# A Nanobody Against an XRE Family Transcriptional Regulator

Target, an XRE family transcriptional regulator from Alphaproteobacteria: MSGRGRLAWNLRLLRGARGLSQETLAVDAGVAAPYLSGIERGVRNPTVDVLDRLAGALGVEIDALLRAPDADDTPPMPLRAGRKPGRPRTPKAGYTG

Starting nanobody: EVQLVESGGGLVQPGRSLTLSCAASGFTVRKNNVGWYRQAPGKQRELVALIVRHVPLYADSVKGRFTISRDNAKNSIYLQMNSLRPEDTALYYCAKTKGNYNANNTSNVDYWGQGTQVTVSS

Modelled complex:
Amino acid sequence: MSGRGRLAWNLRLLRGARGLSQETLAVDAGVAAPYLSGIERGVRNPTVDVLDRLAGALGVEIDALLRAPDADDTPPMPLRAGRKPGRPRTPKAGYTG
Amino acid sequence: EVQLVESGGGLVQPGRSLTLSCAASGFTVRKNNVGWYRQAPGKQRELVALIVRHVPLYADSVKGRFTISRDNAKNSIYLQMNSLRPEDTALYYCAKTKGNYNANNTSNVDYWGQGTQVTVSS
């Protein structure tokens, strides 16, 4: 799993456990909400300083954001559907990785 | 059958320390989100500390003073409470939560212990 993949996984996991929306975490970490959404989708490459702010807002150490998932870890909560109504959002068993 | 058995509560003076223990059976603490909640008189039950995978999470009011830990061999979790304050007075519950869900919402707790009383008073 890439560094961006680990970051996306751990942010979704830790934010979900804290009950924070992406908007609330973004405010607490001093980043724009669309930027945080991009990090959680694995399409942004944040600086170390951004990682420091995210870790601080979550109350964790920065290394927690980059920890590799264990083989039997529970997946994070799915991201909410965006502003694209009518588009299917469910992962179907018909695709293979 | 899932059981969570807390111990270690008591009456302590402000500024002192106390360690709570929770022995778990019926599930493996290593593979689950486990932690501590507390309920002060007249208040709602609130999250104190939780281990999410291997990462401890703390309520802001206790961060830096409380430390959650886990002993996988004894299938137990602990809460070291330092620099205790009167506002820490509460019934403390060990809990197993659903994975990856908002732990502040107590409907996401699967199992509760019976609770152990911590009283911080002169």
């Amino acid at each position: 799993m890439s560094g961006r993949g680990r970051l996306a996984w751990n942010l979704r996991l830790l934010r979900g456990a804290r009950g924070l929306s992406q908007e609330t975490l973004a405010v607490d970490a001093g980043v724009a909400a669309p930027y945080l959404s991009g990090i959680e989708r694995g399409v942004r490459n944040p600086t170390v300083d951004v990682l420091d702010r995210l870790a601080g807002a979550l109350g964790v150490e920065i290394d927690a954001l980059l920890r590799a998932p264990d083989a039997d870890d529970t997946p994070p909560m799915p991201l909410r559907a965006g502003r694209k109504p009518g588009r299917p959002r469910t992962p179907k068993a018909g695709y293979t990785g | 059958e899932v059981q969570l058995v807390e111990s270690g509560g008591g009456l302590v003076q402000p500024g002192r320390s106390l360690t709570l223990s929770c022995a778990a059976s019926g599930f493996t603490v290593r593979k689950n989100n486990v932690g501590w909640y507390r309920q002060a008189p007249g208040k709602q039950r609130e999250l104190v500390a939780l281990i999410v995978r291997h990462v401890p999470l703390y309520a802001d009011s206790v961060k830096g003073r409380f430390t959650i830990s886990r002993d996988n061999a004894k299938n137990s979790i602990y809460l070291q409470m330092n620099s205790l304050r009167p506002e820490d007075t509460a019934l403390y519950y060990c809990a197993k939560t659903k994975g990856n869900y908002n732990a502040n919402n107590t409907s996401n707790v699967d199992y509760w212990g019976q609770g152990t009383q911590v009283t911080v008073s002169s």

The site includes the target helix carrying L13, L14, A17 and R18, a neighbouring patch around V60 and A64, and a loop running from R67 through acidic D70, D72 and D73 to M77. The nanobody meets it mainly with CDR2 and CDR3. Numbering is sequential along each chain and follows no antibody scheme.

All structures and rankings here come from computational prediction, and none is measured. Each design is compared with its parent, the best design so far.

## CDR2 and CDR3 at the target helices

Q: What does V55T in the binder's CDR2 do?

A: The design ranks higher and becomes the parent. Threonine keeps valine's branched shape and its place against target L14, V60 and A64, while exchanging a methyl for a hydroxyl. The backbone of binder Y58 gains a hydrogen bond to target R18, so the benefit may be indirect.

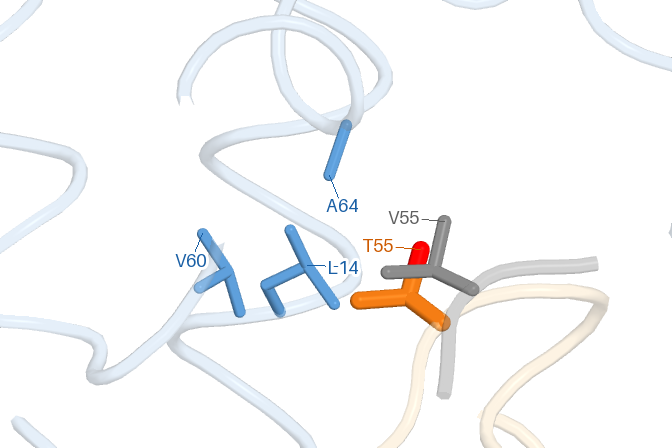
V55T with target L14, V60 and A64, showing the old side chain in gray, the new in orange and target residues in blue. Only one of the repeated predictions is pictured each time, with dashes for its possible hydrogen bonds; some don't hold up in repeat predictions, and the text doesn't count them.

Q: How do G99Y and Y101A in CDR3 fare together?

A: They rank higher, and both carry forward. G99 has no lasting contact, whereas Y99 rests against target L13 and T74 and hydrogen bonds to the T74 backbone. A101 still grazes target G16 and A17 but loses tyrosine's light contact with M77. The pose also shifts, and neither mutation can be credited alone.

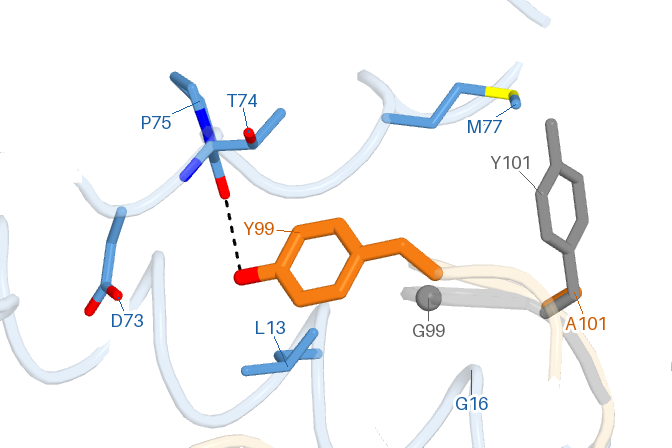
G99Y and Y101A with target L13, G16, D73, T74, P75 and M77.

Q: What follows from T55W in CDR2?

A: The design ranks far lower. T55 fits against target L14, V60 and A64, but with tryptophan the binder cannot be placed reliably. The double ring is probably too large for this spot.

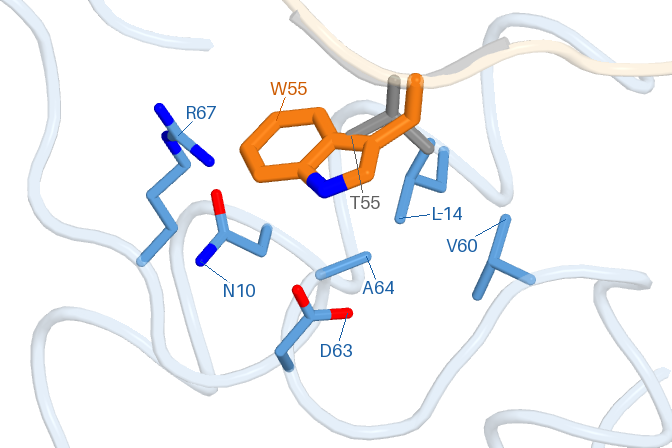
T55W with target N10, L14, V60, D63, A64 and R67.

Q: Where does A101G in CDR3 rank?

A: It ranks about level with the parent, which is kept. Both residues only brush target G16 and A17, suggesting that alanine's methyl adds little.

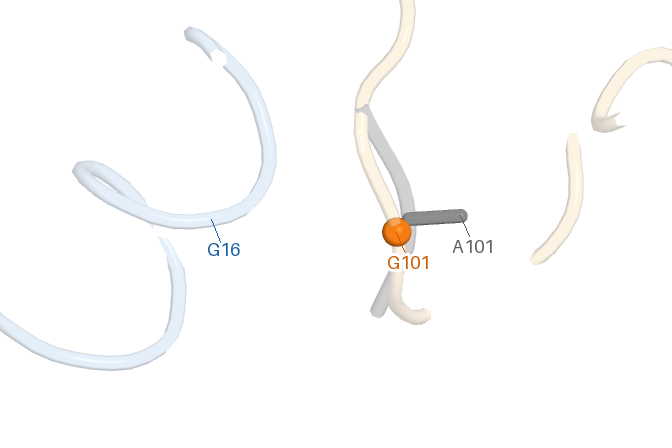
A101G with target G16.

Q: What happens with K31S in CDR1 plus T55R in CDR2?

A: The pair ranks far lower. In the parent, K31 just reaches target D72, while T55 lies against target L14, V60 and A64. The variant has no dependable pose. A long, charged arginine on that nonpolar patch is a plausible cause, though K31S is not tested separately.

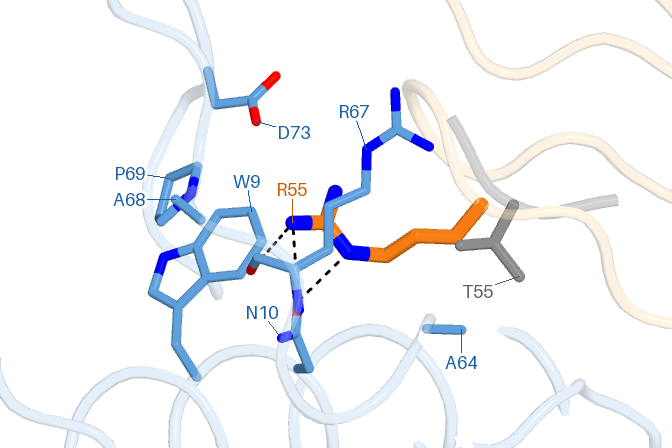
T55R with target W9, N10, A64, R67, A68, P69 and D73.

Q: How do P56I and Y58P in CDR2 compare with the parent?

A: Together they rank far lower. P56 skims target V60, and I56 skims both G59 and V60. Proline has no backbone NH to donate, which fits the loss of position 58's hydrogen bond to target R18. Binder K63 also loses its bond to the target G59 backbone. Either mutation could be reshaping this segment.

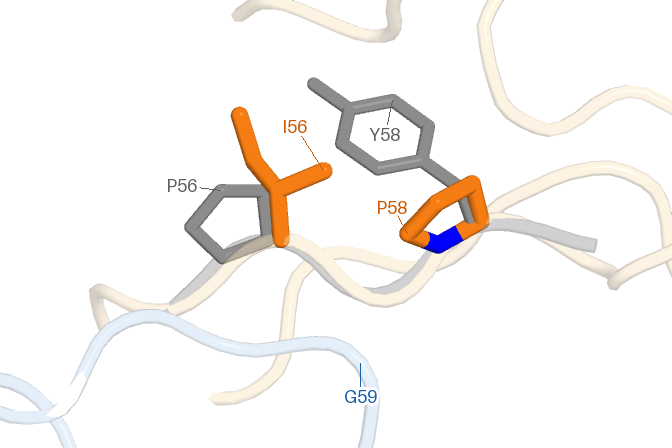
P56I and Y58P with target G59.

Q: What do V52N in CDR2 and N104Y in CDR3 do?

A: This design ranks far lower. The parent's V52 sits on target L13, L14 and A17, and its N104 hydrogen bonds to the target R18 backbone. The variant's placement is too uncertain to interpret. A polar amide may suit the leucine surface poorly, but the tyrosine could also contribute.

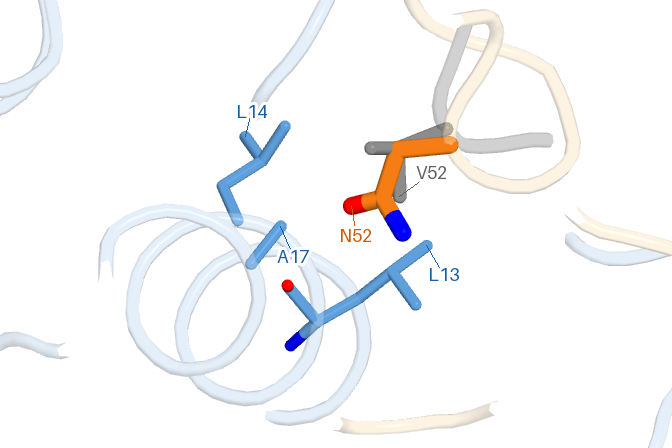
V52N with target L13, L14 and A17.

## Around target R18 and T74

Q: How does Y58F in CDR2 fare?

A: Its rank is essentially unchanged, and Y58 stays. Both residues hydrogen bond to target R18 through their own backbone, so the tyrosine hydroxyl appears dispensable.

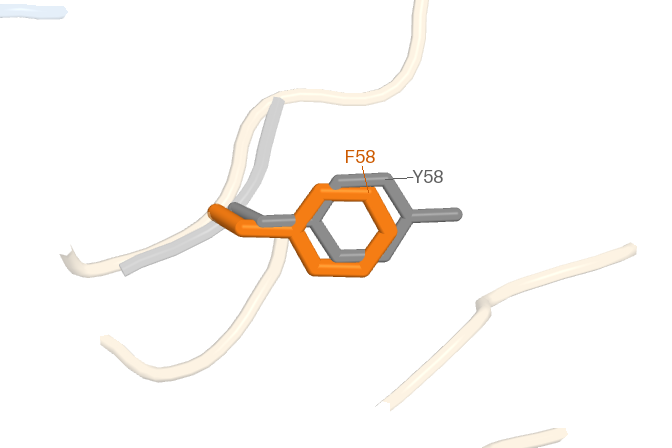
Y58F, with no target residue close enough to be drawn.

Q: What is the effect of Y99D in CDR3?

A: The design ranks about the same, and the parent is retained. Y99 lies against target L13 and T74 and bonds to the T74 backbone, whereas D99 finds no steady partner and the pose shifts. The contacts do not explain the tie, which cautions against crediting tyrosine alone for the earlier gain.

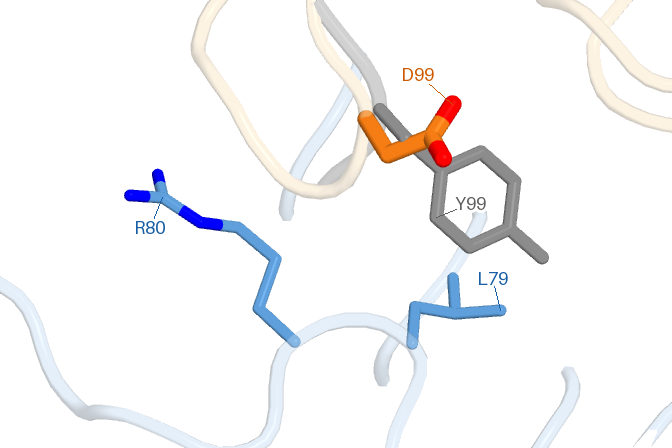
Y99D with target L79 and R80, the old binder laid onto the new pose.

Q: Where does N104W in CDR3 land?

A: It ranks roughly even with the parent and is not adopted. A hydrogen bond to the target R18 backbone gives way to packing against that residue. Binder L57 loses contact with target L14, and binder Y58 its bond to R18, so gains and losses may cancel.

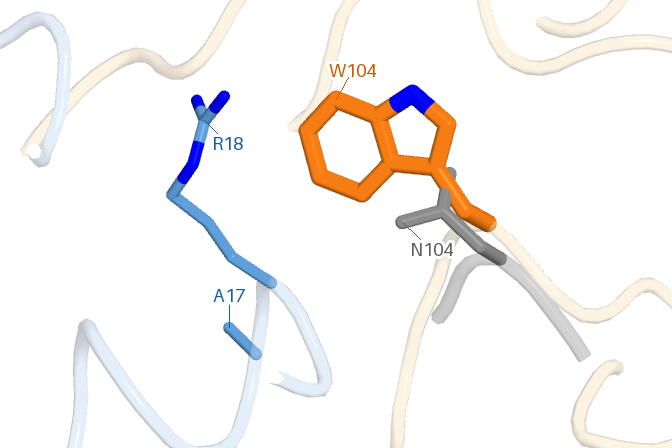
N104W with target A17 and R18.

## The acidic loop and the nonpolar surface beside it

Q: What does H54F in CDR2 do?

A: It ranks lower. Both rings lie against target R67 and D70, but phenylalanine lacks the nitrogen with which histidine hydrogen bonds to D70. These charged neighbours seem to favor a polar ring.

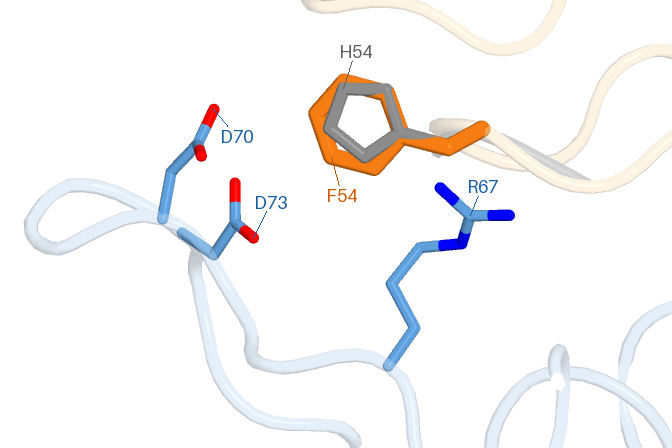
H54F with target R67, D70 and D73.

Q: How do T55D and P56D in CDR2 fare?

A: They rank far lower. The parent sets T55 against target L14, V60 and A64, with P56 grazing V60, while the variant yields no trustworthy pose. Burying carboxylates on a nonpolar surface is probably costly, and removing proline may also loosen the loop.

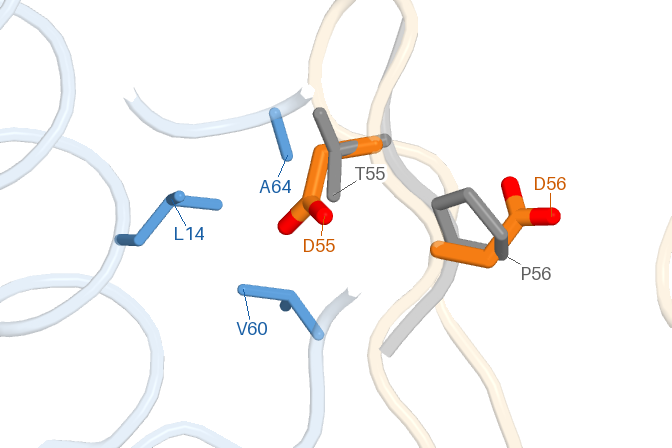
T55D and P56D with target L14, V60 and A64, the variant laid onto the parent's pose.

Q: What follows from V52L in CDR2?

A: The design ranks lower. Leucine meets the same target residues as valine, L13, L14 and A17, but binder Y58 loses its backbone bond to target R18. The larger side chain may nudge CDR2 out of position.

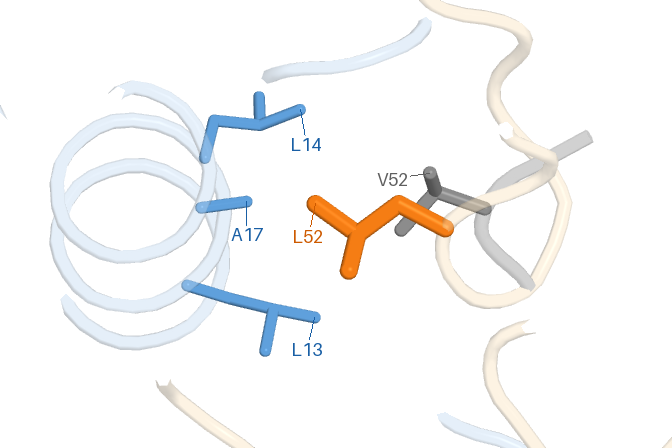
V52L with target L13, L14 and A17.

Q: How does R53Q in CDR2 compare with the parent?

A: It ranks higher and becomes the new parent. Arginine's salt bridge with target D73 is gone, but glutamine nestles against target W9, L13 and D73 and hydrogen bonds to W9 and the T74 backbone. Binder R30 now pairs with D73, and binder H54 adds bonds to target R67 and D73. An amide can both donate and accept hydrogen bonds, and this wider network plausibly outweighs the original charge pair.

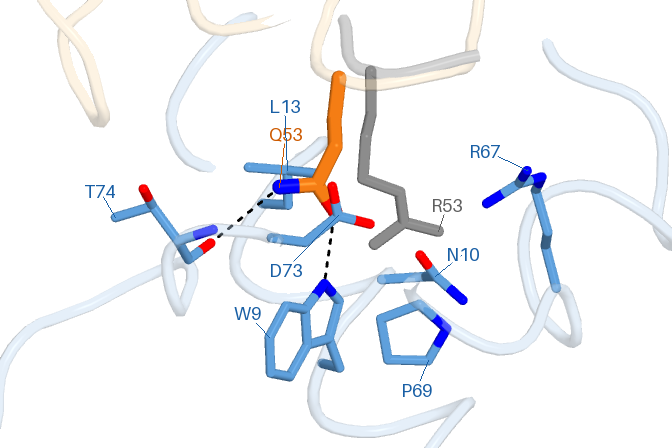
R53Q with target W9, N10, L13, R67, P69, D73 and T74.

## Across the helix face and the loop

Q: What happens with Y99K and A103M in CDR3?

A: The pair ranks higher, and both mutations are kept. Y99 spreads over target L13, T74, P75 and P76, whereas K99 confines its packing and hydrogen bonding to T74. M103 retains alanine's backbone bond to target A17 and adds packing against A17 and R18.

Elsewhere, binder K63 settles against target G59, and binder N100 bonds to the target P75 backbone. Binder R30 loses its salt bridge to target D73, V52 its contact with target L14, and N102 its backbone bond to target G16. Methionine's flexible, nonpolar chain may help, but neither mutation is isolated.

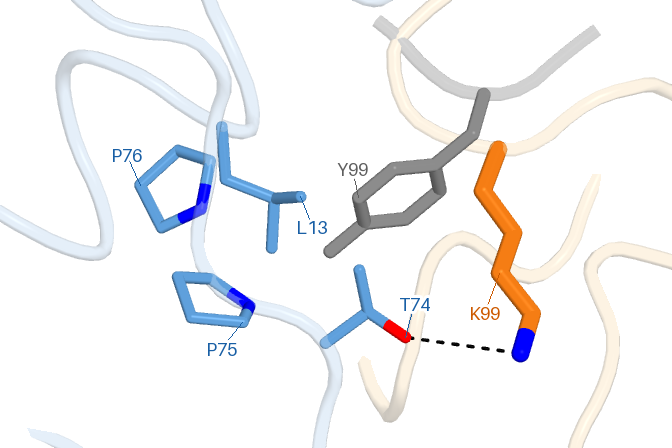
Y99K with target L13, T74, P75 and P76.

Q: What does Q53R in CDR2 do in this parent?

A: The design ranks far lower. Arginine restores the salt bridge to target D73 but gives up glutamine's bonds to target W9 and the T74 backbone. Binder K99 and N100 lose contact with target T74 and M77, respectively. Binder T55 gains contact with target A64 and N104 a bond to the target R18 backbone, apparently too little to offset the losses along the loop.

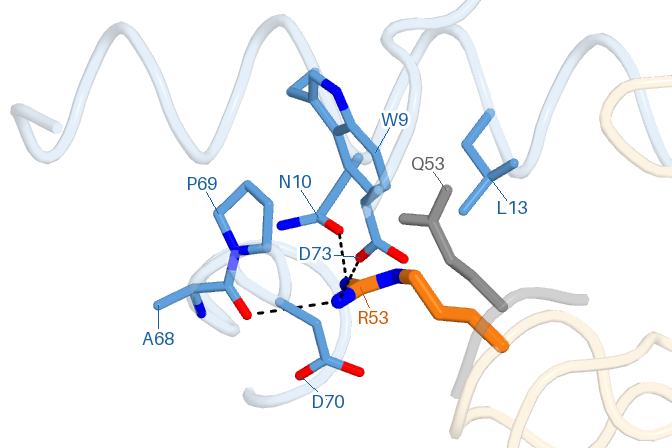
Q53R with target W9, N10, L13, A68, P69, D70 and D73.

Q: Where do R30K in CDR1 and V52I in CDR2 rank?

A: They rank lower. R30 forms salt bridges with target D70 and D72, while K30 only grazes D70. I52 adds target L14 to valine's contacts with L13 and A17. The lost salt bridges may be responsible, as may the extra bulk at 52, given the V52L result.

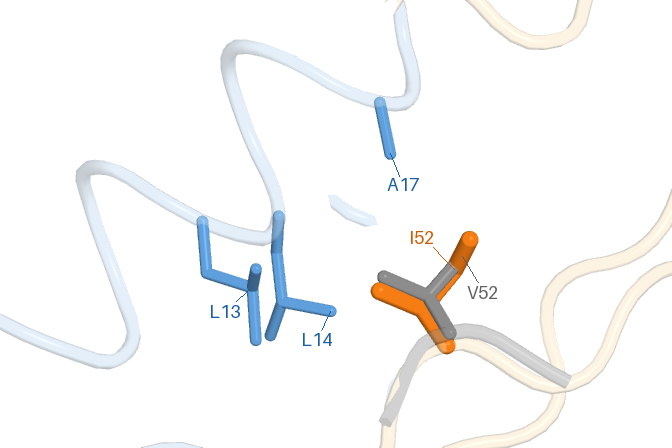
V52I with target L13, L14 and A17.

Q: What is the effect of H54E with T55Y in CDR2?

A: This combination ranks far lower. E54 loses histidine's hydrogen bonds to target R67, D70 and D73 and puts a negative charge near D70. Y55 leaves threonine's place on target L14 and V60 for A64 and R67. Binder V52, Y58 and K63 also lose contacts with target A17, R18 and G59, respectively. Repulsion and crowding could both contribute.

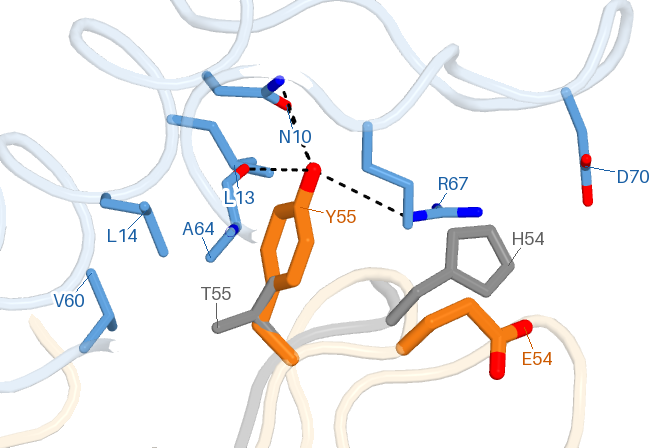
H54E and T55Y with target N10, L13, L14, V60, A64, R67 and D70.

Q: How does N104Q in CDR3 fare?

A: It ranks lower. Either amide makes only glancing contact with target A17 and R18, but binder K99 loses its bond to target T74, and binder M103 its packing against R18. The longer side chain may disturb how CDR3 sits.

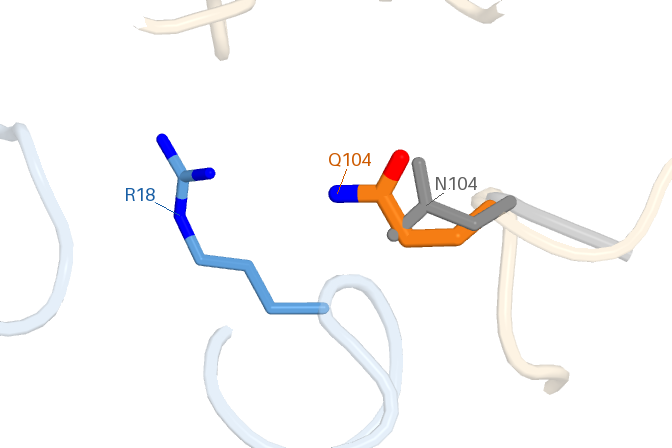
N104Q with target R18.

## The whole interface

The best design carries R53Q, V55T, G99K, Y101A and A103M. It ranks far higher than the start, and its interface is predicted with confidence.

Its sequence: EVQLVESGGGLVQPGRSLTLSCAASGFTVRKNNVGWYRQAPGKQRELVALIVQHTPLYADSVKGRFTISRDNAKNSIYLQMNSLRPEDTALYYCAKTKKNANMNNTSNVDYWGQGTQVTVSS

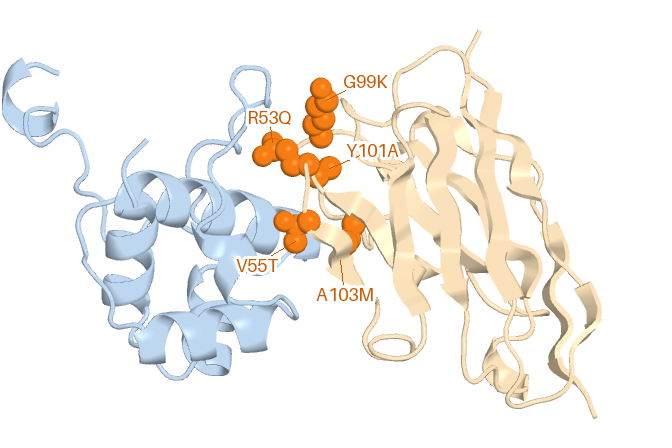
The final complex, with the target in pale blue, the binder in pale orange and side chains that differ from the start as orange spheres.

The predictions favor an interface built on binder positions 52 to 55. The nonpolar surface prefers compact, branched side chains: valine at 52 against target L13 and A17, and threonine at 55 against target L14 and V60. The polar region prefers hydrogen bonding partners: glutamine at 53 for target W9 and T74, and histidine at 54 for target R67, D70 and D73. Binder R30 complements target D70 and D72, though its contribution is not isolated.

In CDR3, the predictions favor K99 and M103 as a pair, reaching target T74 and the helix end at A17 and R18. In the parents tested, position 101 accepts alanine or glycine, and 104 tolerates tryptophan but ranks lower with glutamine.

The rankings argue against bulk at 55, leucine at 52, arginine at 53 and phenylalanine at 54. With less certainty, since these mutations come in pairs, they also disfavor charge at 55, asparagine at 52, glutamate at 54 and proline at 58, where the backbone bonds to target R18.